Substitutions in a nanobody directed at an HNH nuclease domain-containing protein

Target, an HNH nuclease domain-containing protein from Pseudomonadota: MQTTQEQKRLLNCTKPNEITGCLVWTRQTSIDGYGRTMVKEPNGEAHLESAHKASYMAFYGDIPPGKVVRQGCGNSLCINPEHLELVVAAKQRA

Starting binder, a 125-residue nanobody (VHH): QVQLVESGGGSVQAGGSLRLSCAASGRTFRIIRTAWFRQAPGKERENVAVISRFIPRTYYAESVKGRFTISRDNAKNTVYLQMNSLKPEDTAVYYCAAAVRPGVDYTDERLYDYWGQGTQVTVSS

Co-folded model of the target and the binder:
Amino acid sequence: MQTTQEQKRLLNCTKPNEITGCLVWTRQTSIDGYGRTMVKEPNGEAHLESAHKASYMAFYGDIPPGKVVRQGCGNSLCINPEHLELVVAAKQRA
Amino acid sequence: QVQLVESGGGSVQAGGSLRLSCAASGRTFRIIRTAWFRQAPGKERENVAVISRFIPRTYYAESVKGRFTISRDNAKNTVYLQMNSLKPEDTAVYYCAAAVRPGVDYTDERLYDYWGQGTQVTVSS
Repeated sequence: MQTTQEQKRLLNCTKPNEITGCLVWTRQTSIDGYGRTMVKEPNGEAHLESAHKASYMAFYGDIPPGKVVRQGCGNSLCINPEHLELVVAAKQRA
Repeated sequence: QVQLVESGGGSVQAGGSLRLSCAASGRTFRIIRTAWFRQAPGKERENVAVISRFIPRTYYAESVKGRFTISRDNAKNTVYLQMNSLKPEDTAVYYCAAAVRPGVDYTDERLYDYWGQGTQVTVSS
């Protein structure tokens, strides 16, 4: 059960950008420039996940098959759920 | 699929206060952002205030900062605009608007998917 606690945890790892409204990740990042965070599975095991994907799941729920989460704002460190959108995964579009 | 109904408009003297309400019904779980816009006679519609659904974040137009407060009562699916220290230039039709899609420019009316009918606010000298 990670809904409210996970939401708070993720938000506490950000700094707001007052101009754009972005919630910019302040913790570990990937070499590609995305935030990284540990997400706990229902079975108790943890895995590393992109922070914006973790945010999407915490605020909206499961990601449908064939879809990926993208920042509509263009900031790869943003995890503001209002700036996250689902898009068709590239290999499914081909 | 979302309906918005504004209430609380009316006439007041300058310096007075009014509280507008925006009651949402239908598929309200889809709403991610709610805003107030206003349109004065002969002017274009402008954003007044915005409140985010998921995070404690608000925005105010410069002309209303310090005088207006936007708030939300989630139990009632209602967003409020408390308008204090009203001026004649605040006279306008006030519209409630709700967004169900992501968007960065929260002041752009084209990002709001559902609109109320509007409520008149008149501030006399």

In the starting complex, target E82 formed a salt bridge with binder R33 (CDR1), a hydrogen bond with binder S52 (CDR2) and a main-chain hydrogen bond with binder G103 (CDR3). Nearby, CDR2 residues F54 and I55 covered a hydrophobic patch comprising target L11, L23, F59, Y60 and P81, while binder R57 paired with target E18. In CDR3, P102 lay against target L84 and E85, and V104 against target C73.

All structures and effects described here were predicted, and none was measured. Each mutant was compared with the template, meaning the best design up to that point. Numbering is sequential along each chain rather than by an antibody scheme, and residues belong to the binder unless marked as the target's.

The F54L/I55V/G103S mutant was predicted to bind the target worse than the template. F54 had rested on target F59, Y60 and P81, I55 had met target L11 and L23, and G103 had bonded to the backbone of target E82. The mutant could not be placed reliably, so the fate of those contacts was unknown.

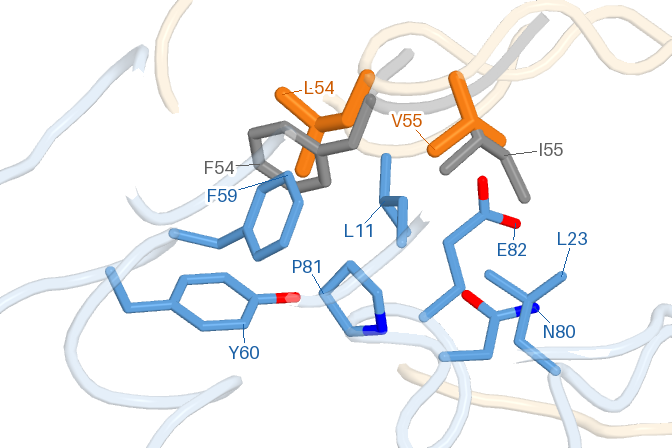
F54L and I55V, overlaid on the template's pose, with old side chains in gray, new ones in orange and target residues including L23, F59 and P81 in blue. Dashes in these pictures mark polar contacts in a single prediction; the description keeps to bonds found in a majority of the models.

In a word, the prediction for R33T/F54Y/I55V was worse. No dependable binding mode emerged. Threonine lacks the charge and reach for the salt bridge that R33 made with target E82, a plausible cost, although the substitutions over the hydrophobic patch may also have contributed.

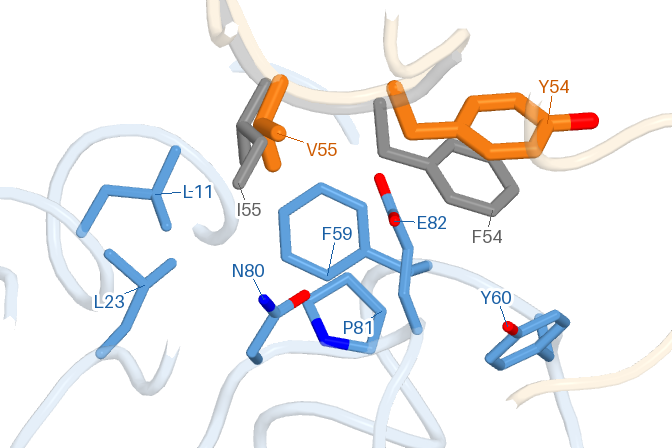
F54Y and I55V, overlaid on the template's pose, beside target L11, L23, F59 and Y60.

For R53H/R57M/V104P, computed affinity was diminished relative to the template. In CDR2, R53 had only grazed target E82, whereas R57 had paired with target E18 and lain against target G21. V104 had contacted target C73. With the new complex uncertain, the loss could not be assigned to any one substitution.

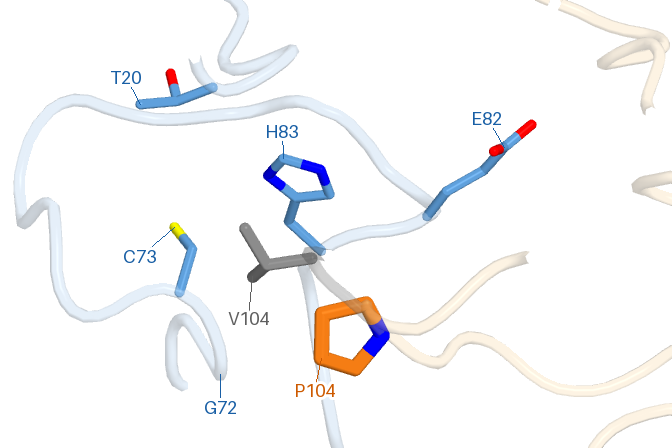
V104P with target G72, C73 and H83.

The I32F/S52G/R57S mutant looked like a worse binder than the template in the model, and its orientation was unresolved. I32 in CDR1 had made only marginal contact with target Y60 and E82. The likelier liabilities were removal of the S52 hydroxyl that bonded to target E82 and of the R57 charge that complemented target E18.

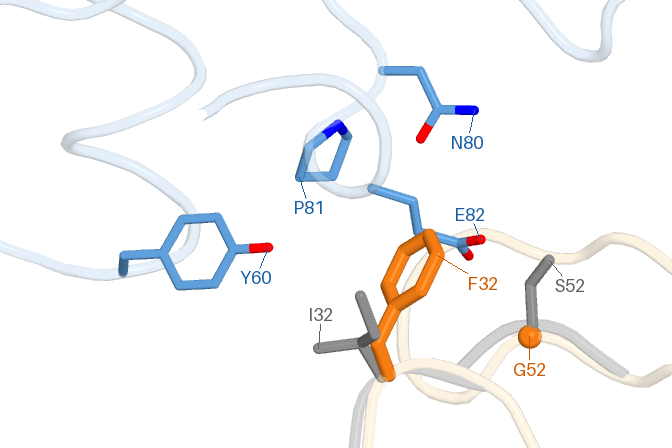
I32F and S52G, overlaid on the template's pose, near target Y60, P81 and E82.

Set against the template, R33I/S52G/F54Y was expected to bind more weakly. It gave no trustworthy structure, but neither isoleucine nor glycine could supply the side-chain bonds that R33 and S52 had made to target E82. The effect of adding a hydroxyl to the ring at position 54 could not be separated. The starting design remained the template.

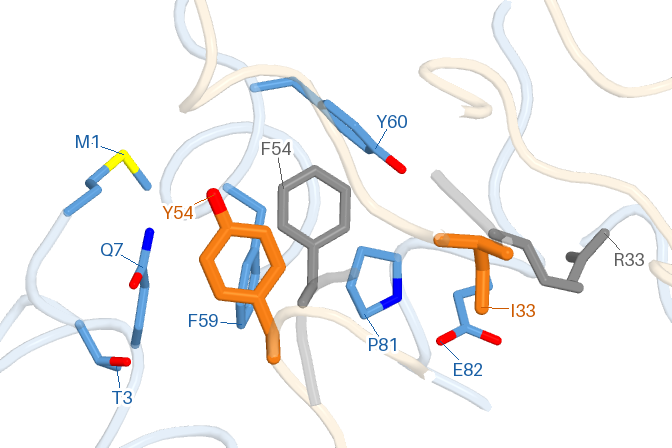
F54Y and R33I with target F59, Y60, P81 and E82.

The F54L/I55V mutant was predicted to bind the target better and became the template. L54 kept the contacts of phenylalanine with target F59, Y60 and P81. V55 retained target L23 and met target F59 and P81 in place of L11, while P102 gained packing against target E82. The smaller aliphatic pair may have let CDR2 settle more snugly on the patch. The first mutant had differed from this one only by G103S, which was therefore unfavorable in this background.

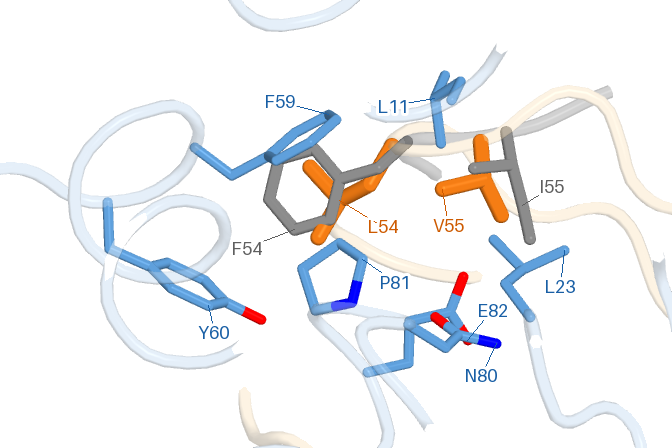
I55V and F54L with target L11, L23, F59, Y60 and P81.

The modelled result for R33K/V104L could be summed up as worse. In the template, R33 paired with target E82, and V104 fitted against target G72, C73 and H83. The mutant found no well-defined position. Lysine keeps the charge but not the hydrogen-bonding geometry of arginine, and leucine needs more room than valine, so either could have disturbed the fit.

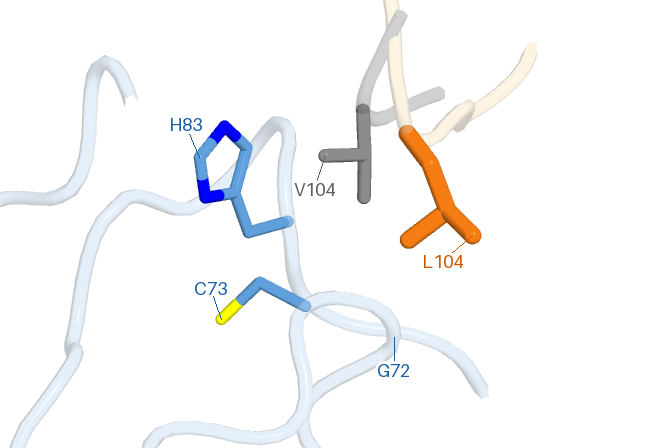
V104L, overlaid on the template's pose, beside target G72, C73 and H83.

With F29S/R57M/V104P, predicted affinity fell below that of the template. M57 exchanged the salt bridge to target E18 for packing against target G21 and L23. P104 kept target C73 and H83 but no longer reached G72, and position 29 in CDR1 made no lasting contact in either form. The new packing may have been too little to offset these losses.

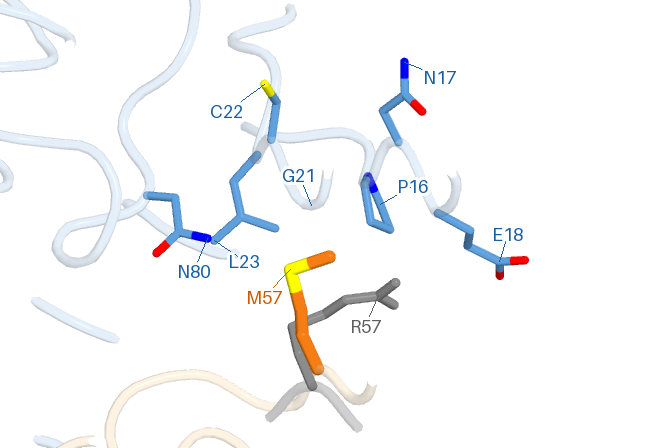
R57M with target E18, G21 and L23.

The I32M/P102S mutant appeared in the calculations to be a far worse binder, with no reliable placement. I32 had been peripheral, whereas P102 had packed against target E82. Because proline restricts the backbone, serine may have loosened CDR3 directly beside its main-chain bond to the target.

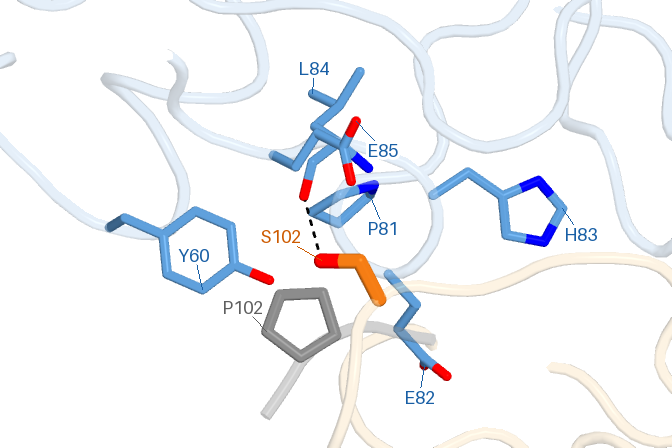
P102S with target Y60, E82, L84 and E85.

Compared with the template, V55P/R57K/P102T was predicted to bind far more weakly. The substitutions affected V55 on the hydrophobic patch, R57 opposite target E18 and P102 against target E82. Adding a proline to CDR2 while removing one from CDR3 could have reshaped both loops, but the structure was too uncertain to show this.

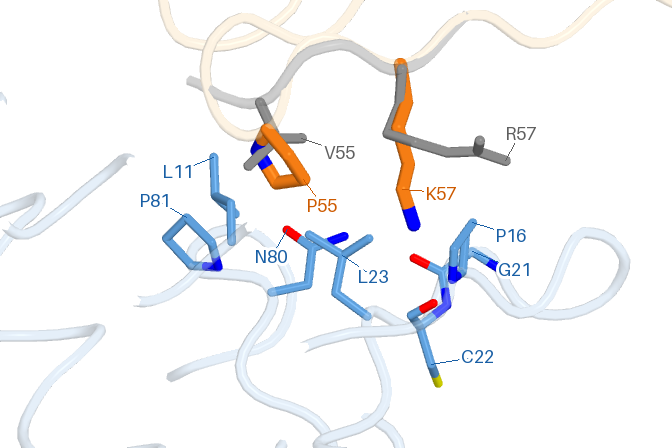
V55P and R57K, overlaid on the template's pose, near target G21, L23 and P81.

The R57M/G103S/Y106R mutant was computed to bind the target far better and was carried forward as the template. M57 again traded the salt bridge for packing against target G21 and L23, and S103 preserved the main-chain bond to target E82. In CDR3, where Y106 had made no stable contact, R106 formed a hydrogen bond to the backbone of target E18. Since R57M and G103S had both appeared in poorer mutants, this new anchor was an attractive explanation, although Y106R was not tested alone and the three may have acted together.

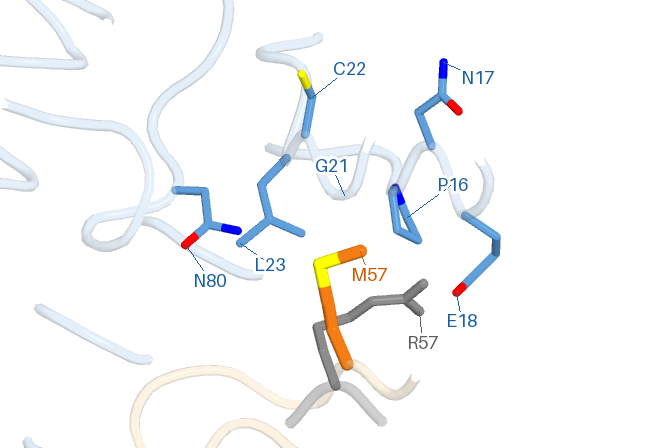
R57M with target P16, E18, G21 and L23.

In a word, L54R/V104P was predicted to be neutral, and the template was kept. R54 still touched target F59 but lacked the contacts of leucine with target Y60 and P81. P104 held target C73 and H83 without G72, and M57 gained packing against target P16. Gains and losses may have balanced, with the aliphatic stem of arginine partly standing in for leucine.

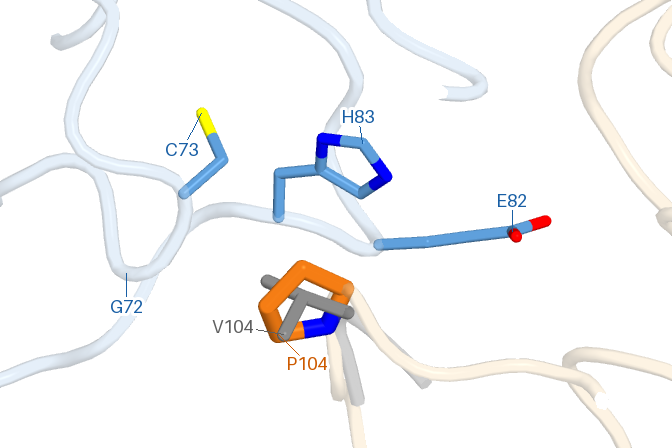
V104P with target G72, C73, E82 and H83.

For S52A/P102T/R106S, expected affinity was greatly diminished relative to the template, and no credible complex was obtained. The mutant lacked the S52 hydroxyl and P102 ring that had engaged target E82, as well as the long R106 side chain that had reached target E18. Several supports were probably weakened at once.

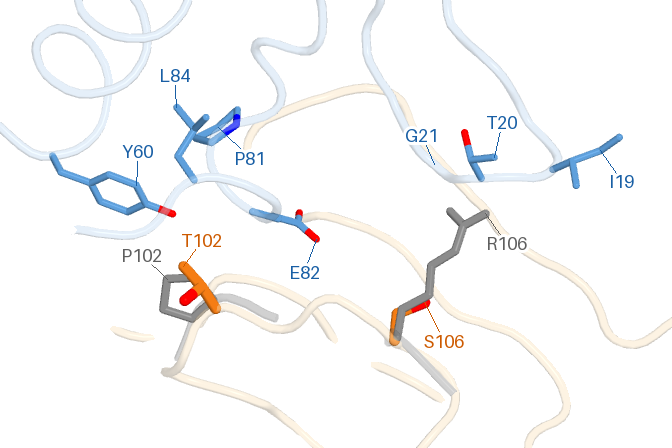
P102T and R106S, overlaid on the template's pose, near target I19, T20, Y60 and E82.

The P56V/P102H mutant looked like a far worse binder in the prediction. P56 in CDR2 had merely brushed target L11, while P102 had rested against target E82. The new contacts could not be established. Serine, threonine and histidine at position 102 had now all accompanied large losses, suggesting a need for proline, though each came with other substitutions.

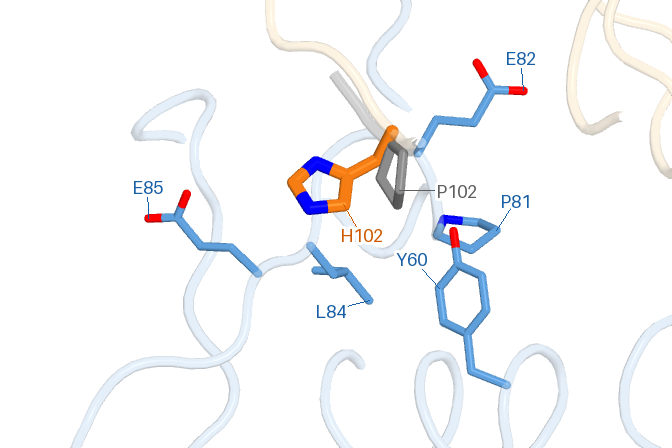
P102H, overlaid on the template's pose, beside target Y60, E82 and L84.

Set against the template, F29S/V104P was predicted to bind more tightly, and replaced it. P104 this time kept the packing of valine against target G72, C73 and H83. Position 29 stayed out of contact, and V55 lost a contact with target L11 that had been present in the template. These contacts did not explain the gain. The same pair had fared worse when introduced with R57M before S103 and R106 were present, which pointed to a dependence on background.

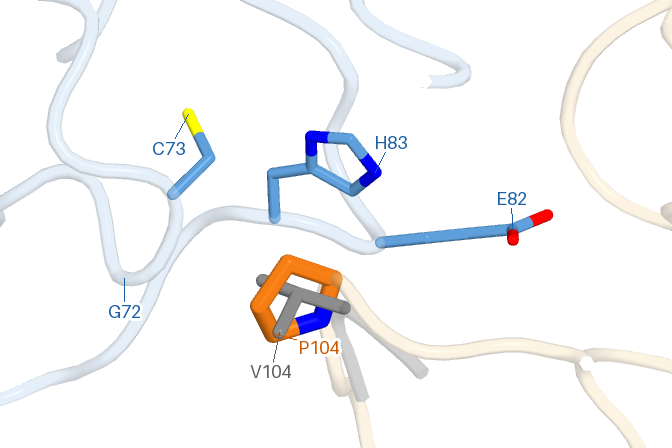
V104P beside target G72, C73 and H83.

The R53H/R101D/D108S mutant was modelled as binding the target better and became the template. H53 skimmed target E82 as arginine had, but no longer approached target M1. CDR3 positions 101 and 108 had no persistent target contact before or after, and R33 lost packing against target E82 while keeping its salt bridge. No new contact accounted for the improvement, which may have reflected charge distribution or loop conformation.

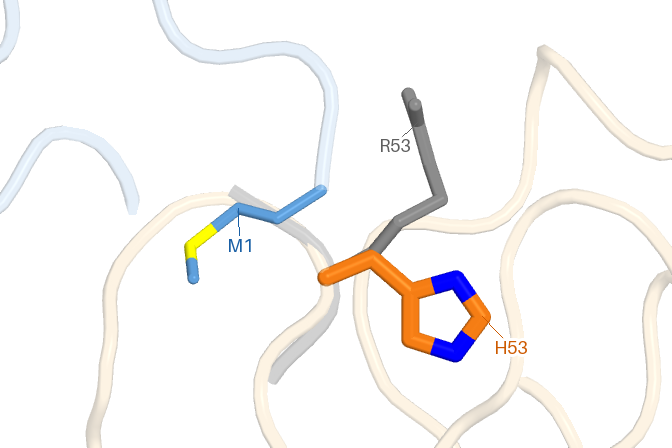
R53H with target M1.

The computed verdict on P56A/T58R/S103L was far worse. In CDR2, the faint contacts of P56 with target L11 and of T58 with target E18 disappeared. L103 kept the main-chain bond to target E82, but R106 moved from the backbone of target E18 to that of target I19 and T20, and P102 gained contact with target Y60. The bulkier leucine or the altered CDR2 may have shifted the binder into a poorer fit.

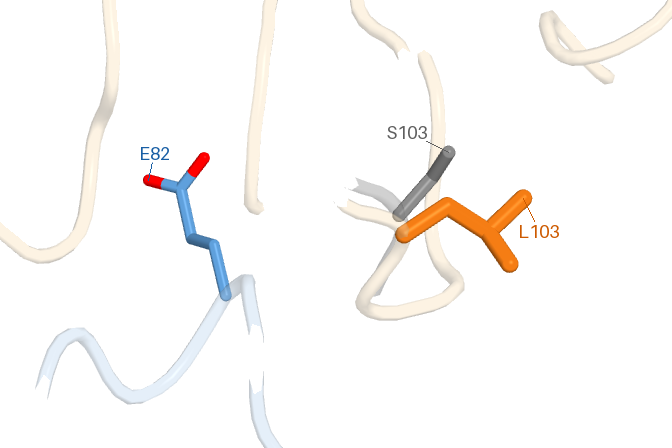
S103L with target E82.

The best design overall was the template produced by R53H/R101D/D108S. It carried F29S, R53H, F54L, I55V, R57M, R101D, G103S, V104P, Y106R and D108S, had a confidently modelled interface, and was predicted to bind far better than the starting nanobody.

Final sequence: QVQLVESGGGSVQAGGSLRLSCAASGRTSRIIRTAWFRQAPGKERENVAVISHLVPMTYYAESVKGRFTISRDNAKNTVYLQMNSLKPEDTAVYYCAAAVDPSPDRTSERLYDYWGQGTQVTVSS

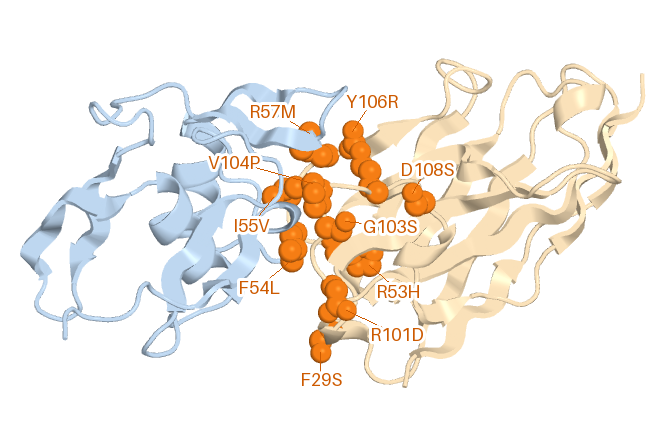
The whole final complex, with the target in pale blue, the binder in pale orange and side chains that differ from the start as orange spheres.

Taken together, the predictions favored a binder that surrounded target E82 with arginine at 33 for the salt bridge, serine at 52 for the hydrogen bond, proline at 102 for packing and a small residue at 103 for the main-chain bond. They favored compact aliphatic side chains, leucine at 54 and valine at 55, on the patch formed by target L23, F59, Y60 and P81. Methionine at 57 against target G21 and L23 and serine at 103 were favored in combination with arginine at 106, which reached the backbone of target E18. In that background, proline at 104 suited target G72, C73 and H83. The predictions argued against replacing R33, S52 or especially P102, and more tentatively against replacing P56 or placing leucine at 103 or 104, although these cautions all came from mutants with more than one substitution.